Target: a predicted nucleotidyltransferase from Eubacteriales, possibly a single domain of it: MKIDESISFLEGTTKTFIAEKIQYLISRIPDLEYIILFGSYARTEQTIKSDIDLMAITSCIPDRLLRGDLCSEFDEENIDLVFYDIETFRNSECLLVSQVKKEGIVLWKKK

Starting minibinder: QKEYDYEYKLFRRFLRKLLRKSYQLFDDEFAEKAYKKFLELAKKNGFEFSKADFMEAFRQQFQ

Structure prediction before any mutation:
């Protein structure tokens, strides 16, 4: 699924911004499987003050320093980045994962 | 629905702050201390939060 189609409901500069961040994550995270948009942006309930909520799902957990660096960089741009390994994501009964599975929009999936 | 979003926003913000400022990896003592701190934040904001939900997401960020 192309990124532009999955977020076609978003304002054009926001779409471009998100697309660039997706490419950046792909370049930085070696074992990335999915990037999923969730939260208010996925529900079309966002305001100008809303953070963008992204979940990066990986087959192997990224290095601890890399996770910290990415979170800091994205926080400066009002993006709340959350990491999950794919096995835990698939098997989880936690409410966070349930919400992501219910409302999430897959922005990128490994081929 | 909205109250649930707010609780998880505070939770994710709490996790994000810890992830940025601590290089510590997951262990039971770290997780219990973090949970205790988060419960104080939750009580201040008038909500409860599942320990199981906390521990799973916490482990995912700090493992």
């Amino acid at each position: 699924m192309k990124i532009d189609e999955s977020i076609s409901f978003l304002e054009g500069t926001t779409k471009t911004f998100i697309a660039e961040k997706i490419q950046y994550l792909i370049s930085r995270i070696p074992d990335l499987e999915y990037i999923i948009l969730f939260g208010s942006y996925a529900r079309t309930e966002q305001t100008i003050k809303s953070d963008i909520d992204l979940m990066a799902i990986t087959s192997c957990i990224p290095d601890r320093l890399l996770r910290g660096d990415l979170c800091s960089e994205f926080d400066e741009e009002n993006i709340d980045l959350v990491f999950y390994d794919i096995e835990t994501f698939r098997n989880s009964e936690c409410l966070l994962v349930s919400q992501v599975k219910k409302e999430g929009i897959v922005l990128w999936k490994k081929k | 629905q909205k109250e649930y979003d707010y609780e998880y926003k505070l939770f994710r913000r709490f996790l994000r702050k810890l992830l940025r400022k601590s290089y510590q990896l997951f262990d039971d003592e770290f997780a219990e201390k973090a949970y205790k701190k988060f419960l104080e934040l939750a009580k201040k904001n008038g909500f409860e939060f599942s320990k199981a939900d906390f521990m799973e997401a916490f482990r995912q960020q700090f493992q």

Every structure and outcome here reflects a computer model's view of the interface, not a laboratory measurement.

How would binding shift if the binder took on Asp53Ser + Gln60Glu?

Result: It would probably weaken sharply, and no reliable pose emerges. In the starting design, both residues sit on the binder's third helix. Asp53 rests against the target's Cys94, while Gln60 packs against target Tyr84 and Thr88 and hydrogen-bonds to Asp85 and Thr88. Glutamate would put a negative charge beside Asp85, a plausible cost, though either edit could be responsible. The starting design remains the incumbent.

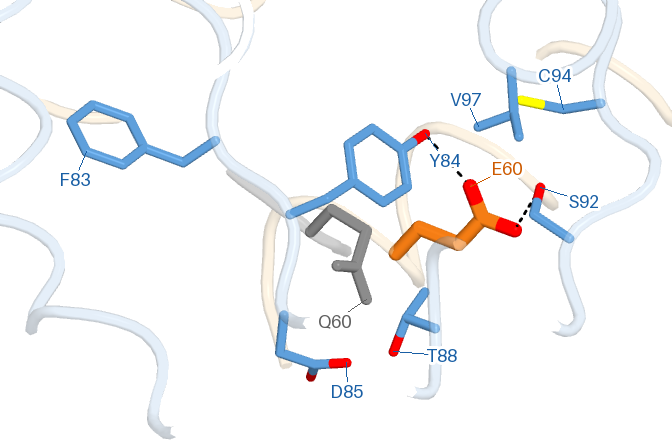
Gln60Glu near target Tyr84, Asp85 and Thr88, with the old side chain gray, the new one orange and the target's residues blue. Here and below, any dashes link polar atoms that lie close in one sampled model; the text goes by what most predictions agree on, which may be fewer bonds.

If we introduced Leu19Trp + Ala57Phe, should we expect the binder to improve?

Result: Yes, improvement is expected. On the first helix, Trp19 trades leucine's contacts with target Arg64, Arg67 and Cys71 for Gly68 and Ser72. On the third, Ala57 only grazes target Tyr84 and Leu96, whereas Phe57 packs against both and against Val82. Filling this hydrophobic patch may explain the gain, but the edits are not separated. Both enter the incumbent.

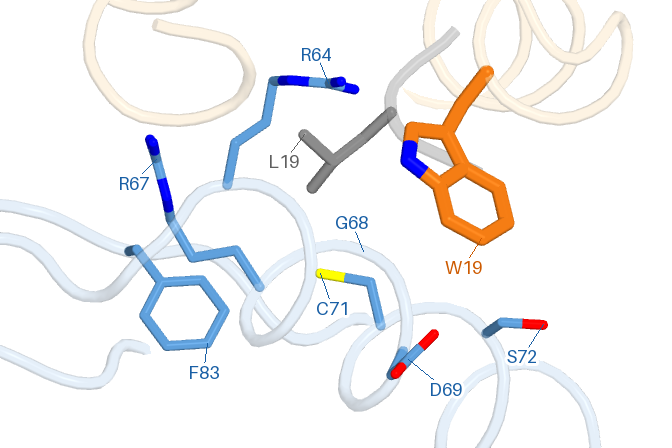
Leu19Trp near target Arg64, Arg67, Gly68, Cys71 and Ser72.

Gln1Ser + Gln60Ser + Gln63Arg: keep or toss, binding-wise?

Result: Toss; predicted binding worsens greatly. At the binder's ends, Ser1 merely brushes target Arg43, and Arg63 gains a salt bridge to target Asp85. Ser60, however, loses glutamine's packing and hydrogen bonds around target Tyr84, Asp85 and Thr88. Serine is probably too short, and the new salt bridge does not appear to compensate.

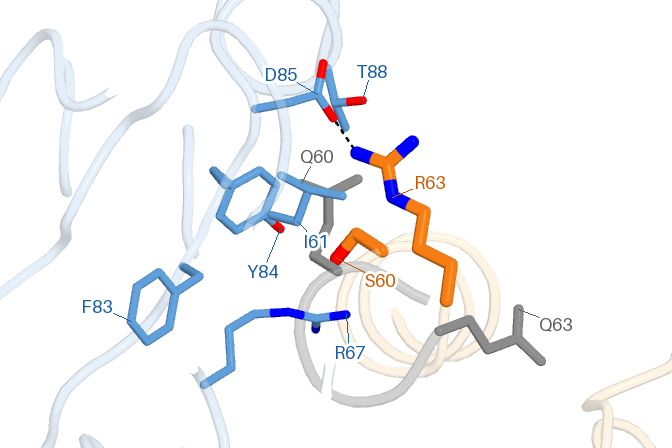
Gln60Ser and Gln63Arg near target Arg67, Tyr84, Asp85 and Thr88.

Does the Glu56Ile + Arg59Gln variant lose affinity for the target?

Result: Yes, it is predicted to lose affinity. Glu56, on the third helix, hydrogen-bonds to target Tyr84 and Ser92 and packs against Tyr84, Thr88 and Cys94. Isoleucine's side chain cannot hydrogen-bond and scarcely reaches this surface. Gln59 adds a backbone hydrogen bond to target Arg67, which seems too little in exchange.

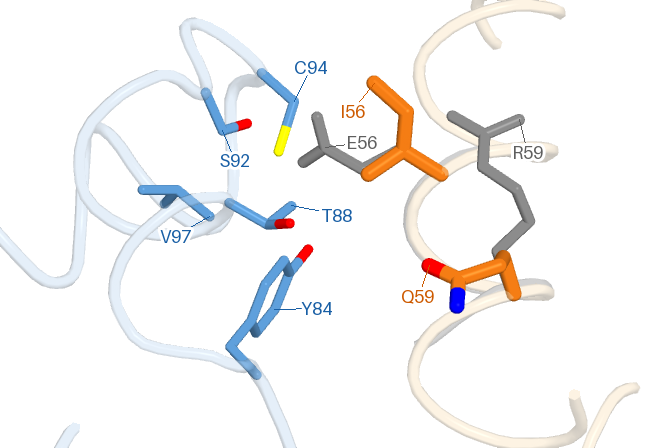
Glu56Ile and Arg59Gln, with target Tyr84, Thr88, Ser92 and Cys94.

What would Glu56Ser + Phe57Trp + Phe62Tyr do to binding?

Result: It would likely become much weaker, with no dependable pose. Serine may fall short of Glu56's target partners, Tyr84 and Ser92, and tryptophan may crowd the patch that Phe57 fills. Phe62 has only glancing contact with target Arg64 and Arg67. The three effects cannot be untangled.

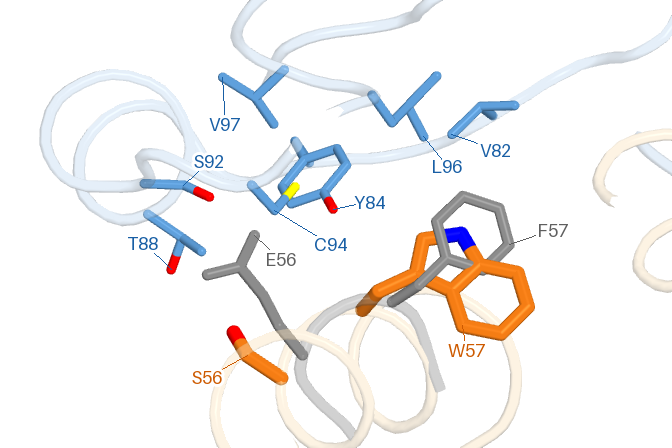
Glu56Ser and Phe57Trp near target Val82, Tyr84, Ser92 and Leu96.

Should we expect a better binder from Tyr8Phe + Arg12Lys + Gln60Glu?

Result: No, expect a decline. On the first helix, Phe8 loses tyrosine's contact with target Leu96. Arg12 forms salt bridges to the target's Asp53 and Asp80, but Lys12 keeps only the latter, perhaps because its compact charged tip spans fewer partners. Glu60 retains its packing and backbone bonds but loses the hydrogen bonds to the side chains of target Asp85 and Thr88. Each loss could contribute.

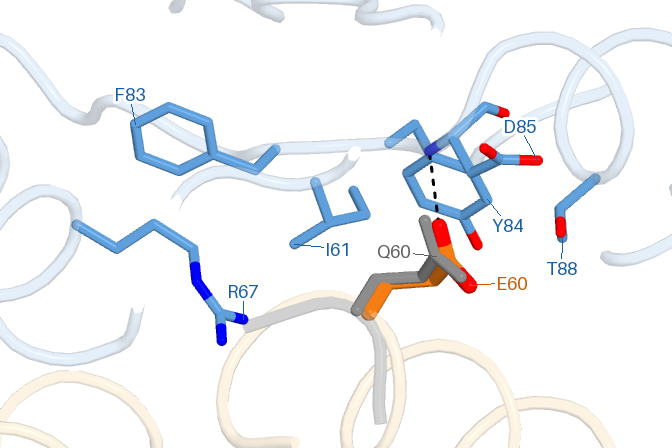
Gln60Glu near target Arg67, Tyr84, Asp85 and Thr88.

For binding, is Asp53Pro + Glu56Ala one to keep or toss?

Result: Toss; modelled binding falls steeply, and the binder has no trustworthy placement. In the incumbent, binder Asp53 touches target Cys94 and hydrogen-bonds to the backbone of Leu95. Proline cannot supply that side-chain bond and may disturb the helix, while alanine removes Glu56's polar tip. Either could unseat the third helix.

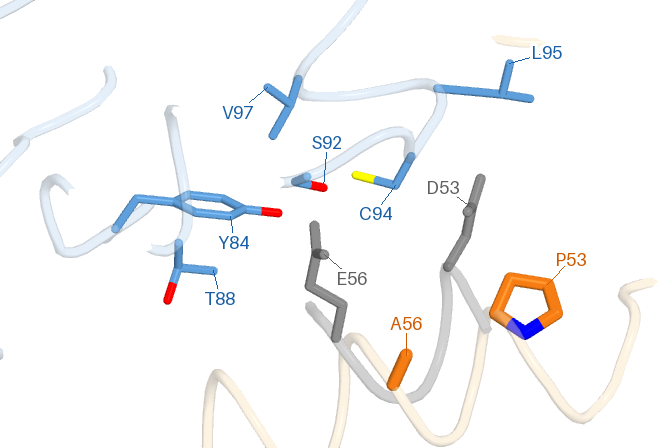
Asp53Pro and Glu56Ala near target Tyr84, Ser92, Cys94 and Leu95.

Does Trp19Glu + Phe30Tyr cost the binder affinity?

Result: No, it is predicted to gain affinity. Glu19 gives up tryptophan's packing against target Gly68 and Ser72 and only skims Cys71. Position 30, on the second helix, makes no lasting target contact with either side chain. Elsewhere, binder Tyr8 meets target Phe38 and binder Arg16 gains a salt bridge to target Asp51. The edited residues' contacts do not explain the gain, but a large ring at 19 appears dispensable. Both edits join the incumbent.

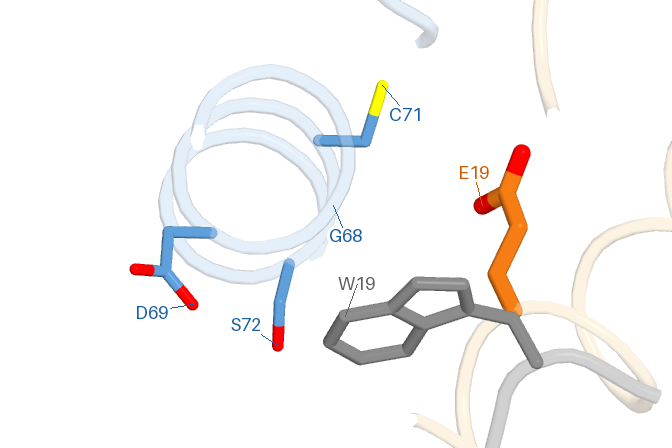
Trp19Glu near target Gly68, Cys71 and Ser72.

How would binding change with Tyr4Ile + Phe54Tyr + Phe62Leu?

Result: It would probably strengthen. Ile4, early in the first helix, keeps tyrosine's contact with target Gln99 but drops Leu95. On the third helix, position 54 still has no persistent target contact, and 62 still just brushes target Arg64 and Arg67. The new bonds arise elsewhere: binder Asp5 hydrogen-bonds to target Gln99, and binder Lys9 and Arg12 form salt bridges to target Asp51 and Asp75, respectively. Asp5 also escapes the like charge of target Glu45. The first helix may be settling more favorably, though no single edit earns the credit. All three carry forward.

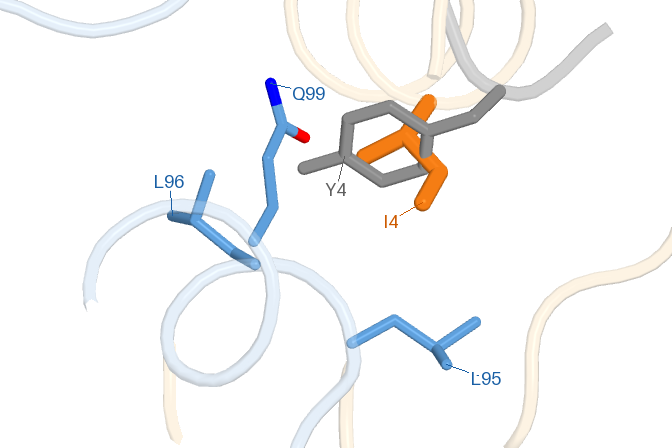
Tyr4Ile near target Leu95, Leu96 and Gln99.

If we made Phe26Trp + Phe57Leu + Gln61Tyr, should the binder improve?

Result: No, a large decline is expected. Trp26, in a loop, lies against target Arg64 as phenylalanine does. Leu57 contacts target Tyr84 and Cys94 in place of Val82 and Leu96. Tyr61, late in the third helix, loses glutamine's packing against target Val82 and its hydrogen bond to the backbone of Phe83. A looser hold on this target strand is a likely explanation.

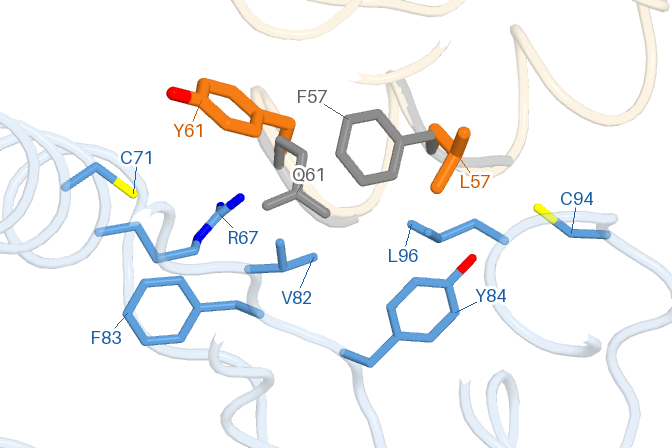
Phe57Leu and Gln61Tyr near target Val82, Phe83, Tyr84 and Leu96.

Arg59Asn + Gln63Arg: keep or toss?

Result: Either; predicted binding is about the same, so the incumbent stays. Position 59 hardly meets target Arg67 before or after. Position 63 bonds to Arg67 through its own backbone, which needs no particular side chain, and this time Arg63 forms no salt bridge. Its tolerance here points toward Gln60Ser as the likelier problem in the earlier candidate containing both.

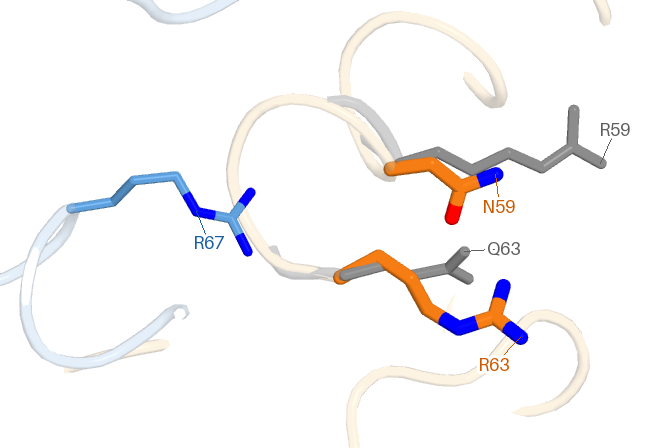
Arg59Asn and Gln63Arg near target Arg67.

Does the Gln1Glu + Gln60Phe variant lose affinity?

Result: Yes, a great deal is predicted to be lost. Glu1 gives up glutamine's contact with target Arg43 and sits near the like-charged Glu103. Phe60 packs against target Ile61, Tyr84, Asp85 and Thr88, but forms none of glutamine's hydrogen bonds to the last two. Broader packing seems a poor substitute, although repulsion at position 1 may share the blame.

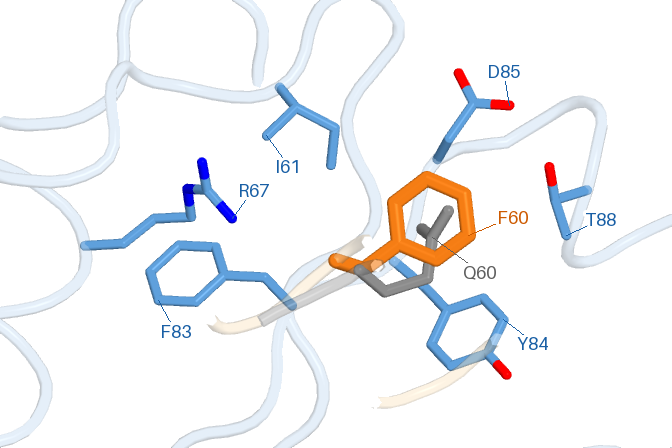
Gln60Phe near target Ile61, Tyr84, Asp85 and Thr88.

How would binding respond to Gln1Thr + Gln61Ile?

Result: It would likely weaken severely, leaving no credible pose. Gln1 only rests against target Arg43, whereas Gln61 packs against target Val82 and hydrogen-bonds to the backbone of Phe83. Isoleucine has no amide for that bond, making it the stronger suspect.

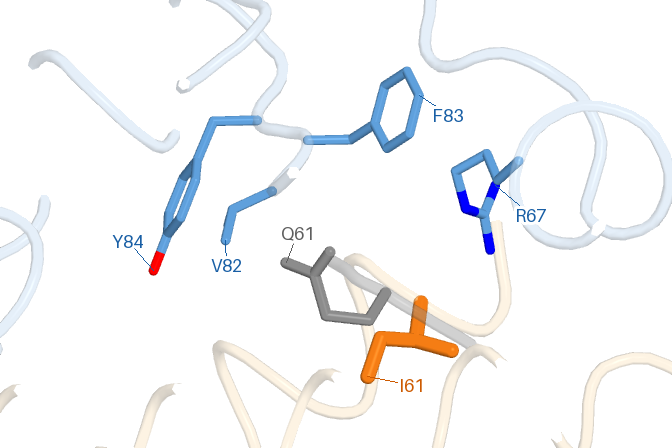
Gln61Ile near target Arg67, Val82, Phe83 and Tyr84.

Would we expect Phe57Gln + Gln61Asn to improve the binder?

Result: No, expect a steep decline. Gln57 hydrogen-bonds to target Tyr84 but abandons Val82 and Leu96, hydrophobic side chains better suited to phenylalanine. Asn61, one carbon shorter than glutamine, keeps the bond to target Phe83 but loses the Val82 contact and the backbone bond to Arg67. Keeping an amide at 61 is not enough in this pairing.

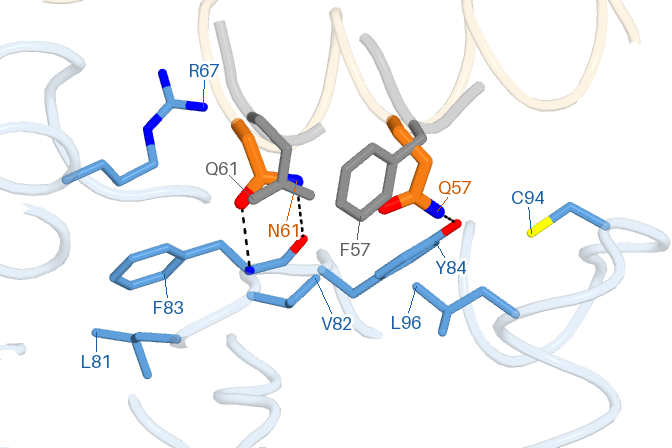
Phe57Gln and Gln61Asn near target Val82, Phe83, Tyr84 and Leu96.

Binding-wise, do we keep or toss Tyr8Phe + Glu56Asp?

Result: Toss; computed binding is far worse, with no convincing pose. Aspartate preserves Glu56's charge but may be too short to reach target Tyr84 and Ser92. Tyr8 packs against target Leu96, and its replacement also features in an earlier decline, so the missing hydroxyl could matter too.

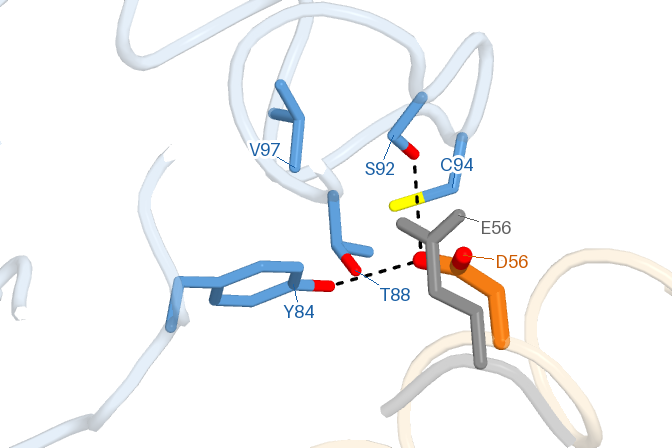
Glu56Asp near target Tyr84, Thr88, Ser92 and Cys94.

Is affinity lost with Arg12Glu + Glu56Val?

Result: Yes, the predicted loss is large, and no pose is reliable. Arg12 forms salt bridges to target Asp75 and Asp80, hydrogen-bonds to the backbone of Leu81 and packs against Val82. Glutamate would presumably be repelled by those acids, while valine cannot make Glu56's hydrogen bonds. Either change could be costly.

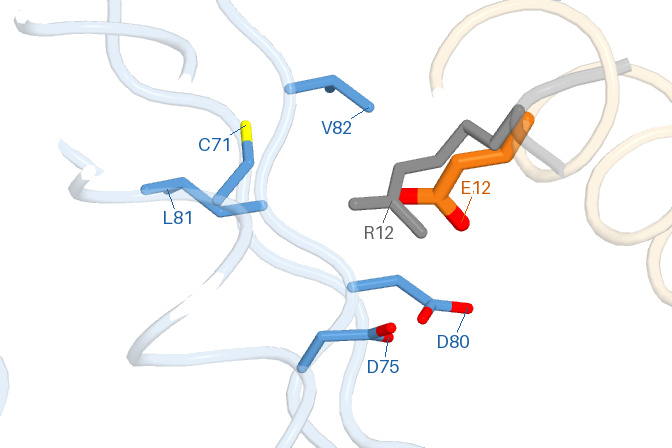
Arg12Glu, overlaid on the earlier design's pose, near target Asp75, Asp80, Leu81 and Val82.

The best design overall carries Tyr4Ile + Leu19Glu + Phe30Tyr + Phe54Tyr + Ala57Phe + Phe62Leu. It has a confidently modelled interface and is predicted to bind far better than the start.

Final sequence: QKEIDYEYKLFRRFLRKLERKSYQLFDDEYAEKAYKKFLELAKKNGFEFSKADYMEFFRQQLQ

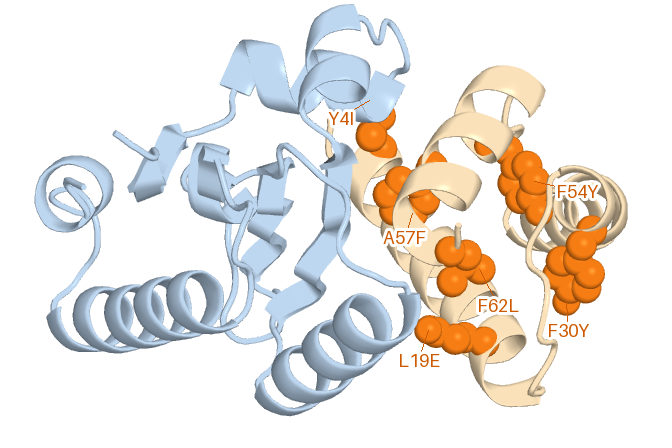
The final complex, with the target pale blue, the binder pale orange and side chains that differ from the start as orange spheres.

What does this target want from a binder? Because every candidate combines edits, preferences at single positions are inferences. On the binder's third helix, the predictions favor long polar side chains around one aromatic ring: Glu56 for target Tyr84 and Ser92, Gln60 for Asp85 and Thr88, Gln61 for the Phe83 backbone, and Phe57 for hydrophobic Val82 and Leu96. Binder Asp53 adds a hydrogen bond to the target's Leu95 backbone.

On the first helix, they favor positive charges facing the target's acids, with Arg12 at Asp75 and Asp80, Lys9 at Asp51 and Arg16 at Asp75. Binder Asp5 pairs with target Arg43, and binder Tyr8 covers target Leu96. Binder positions 19, 59 and 63 look more permissive.

The predictions disfavor shortening the side chains at binder positions 56, 60 and 61 or trading their polar tips for hydrophobic bulk. They also weigh against replacing Phe57 with leucine, glutamine or tryptophan, and against negative charge at 12 or 60, where target aspartates lie close by.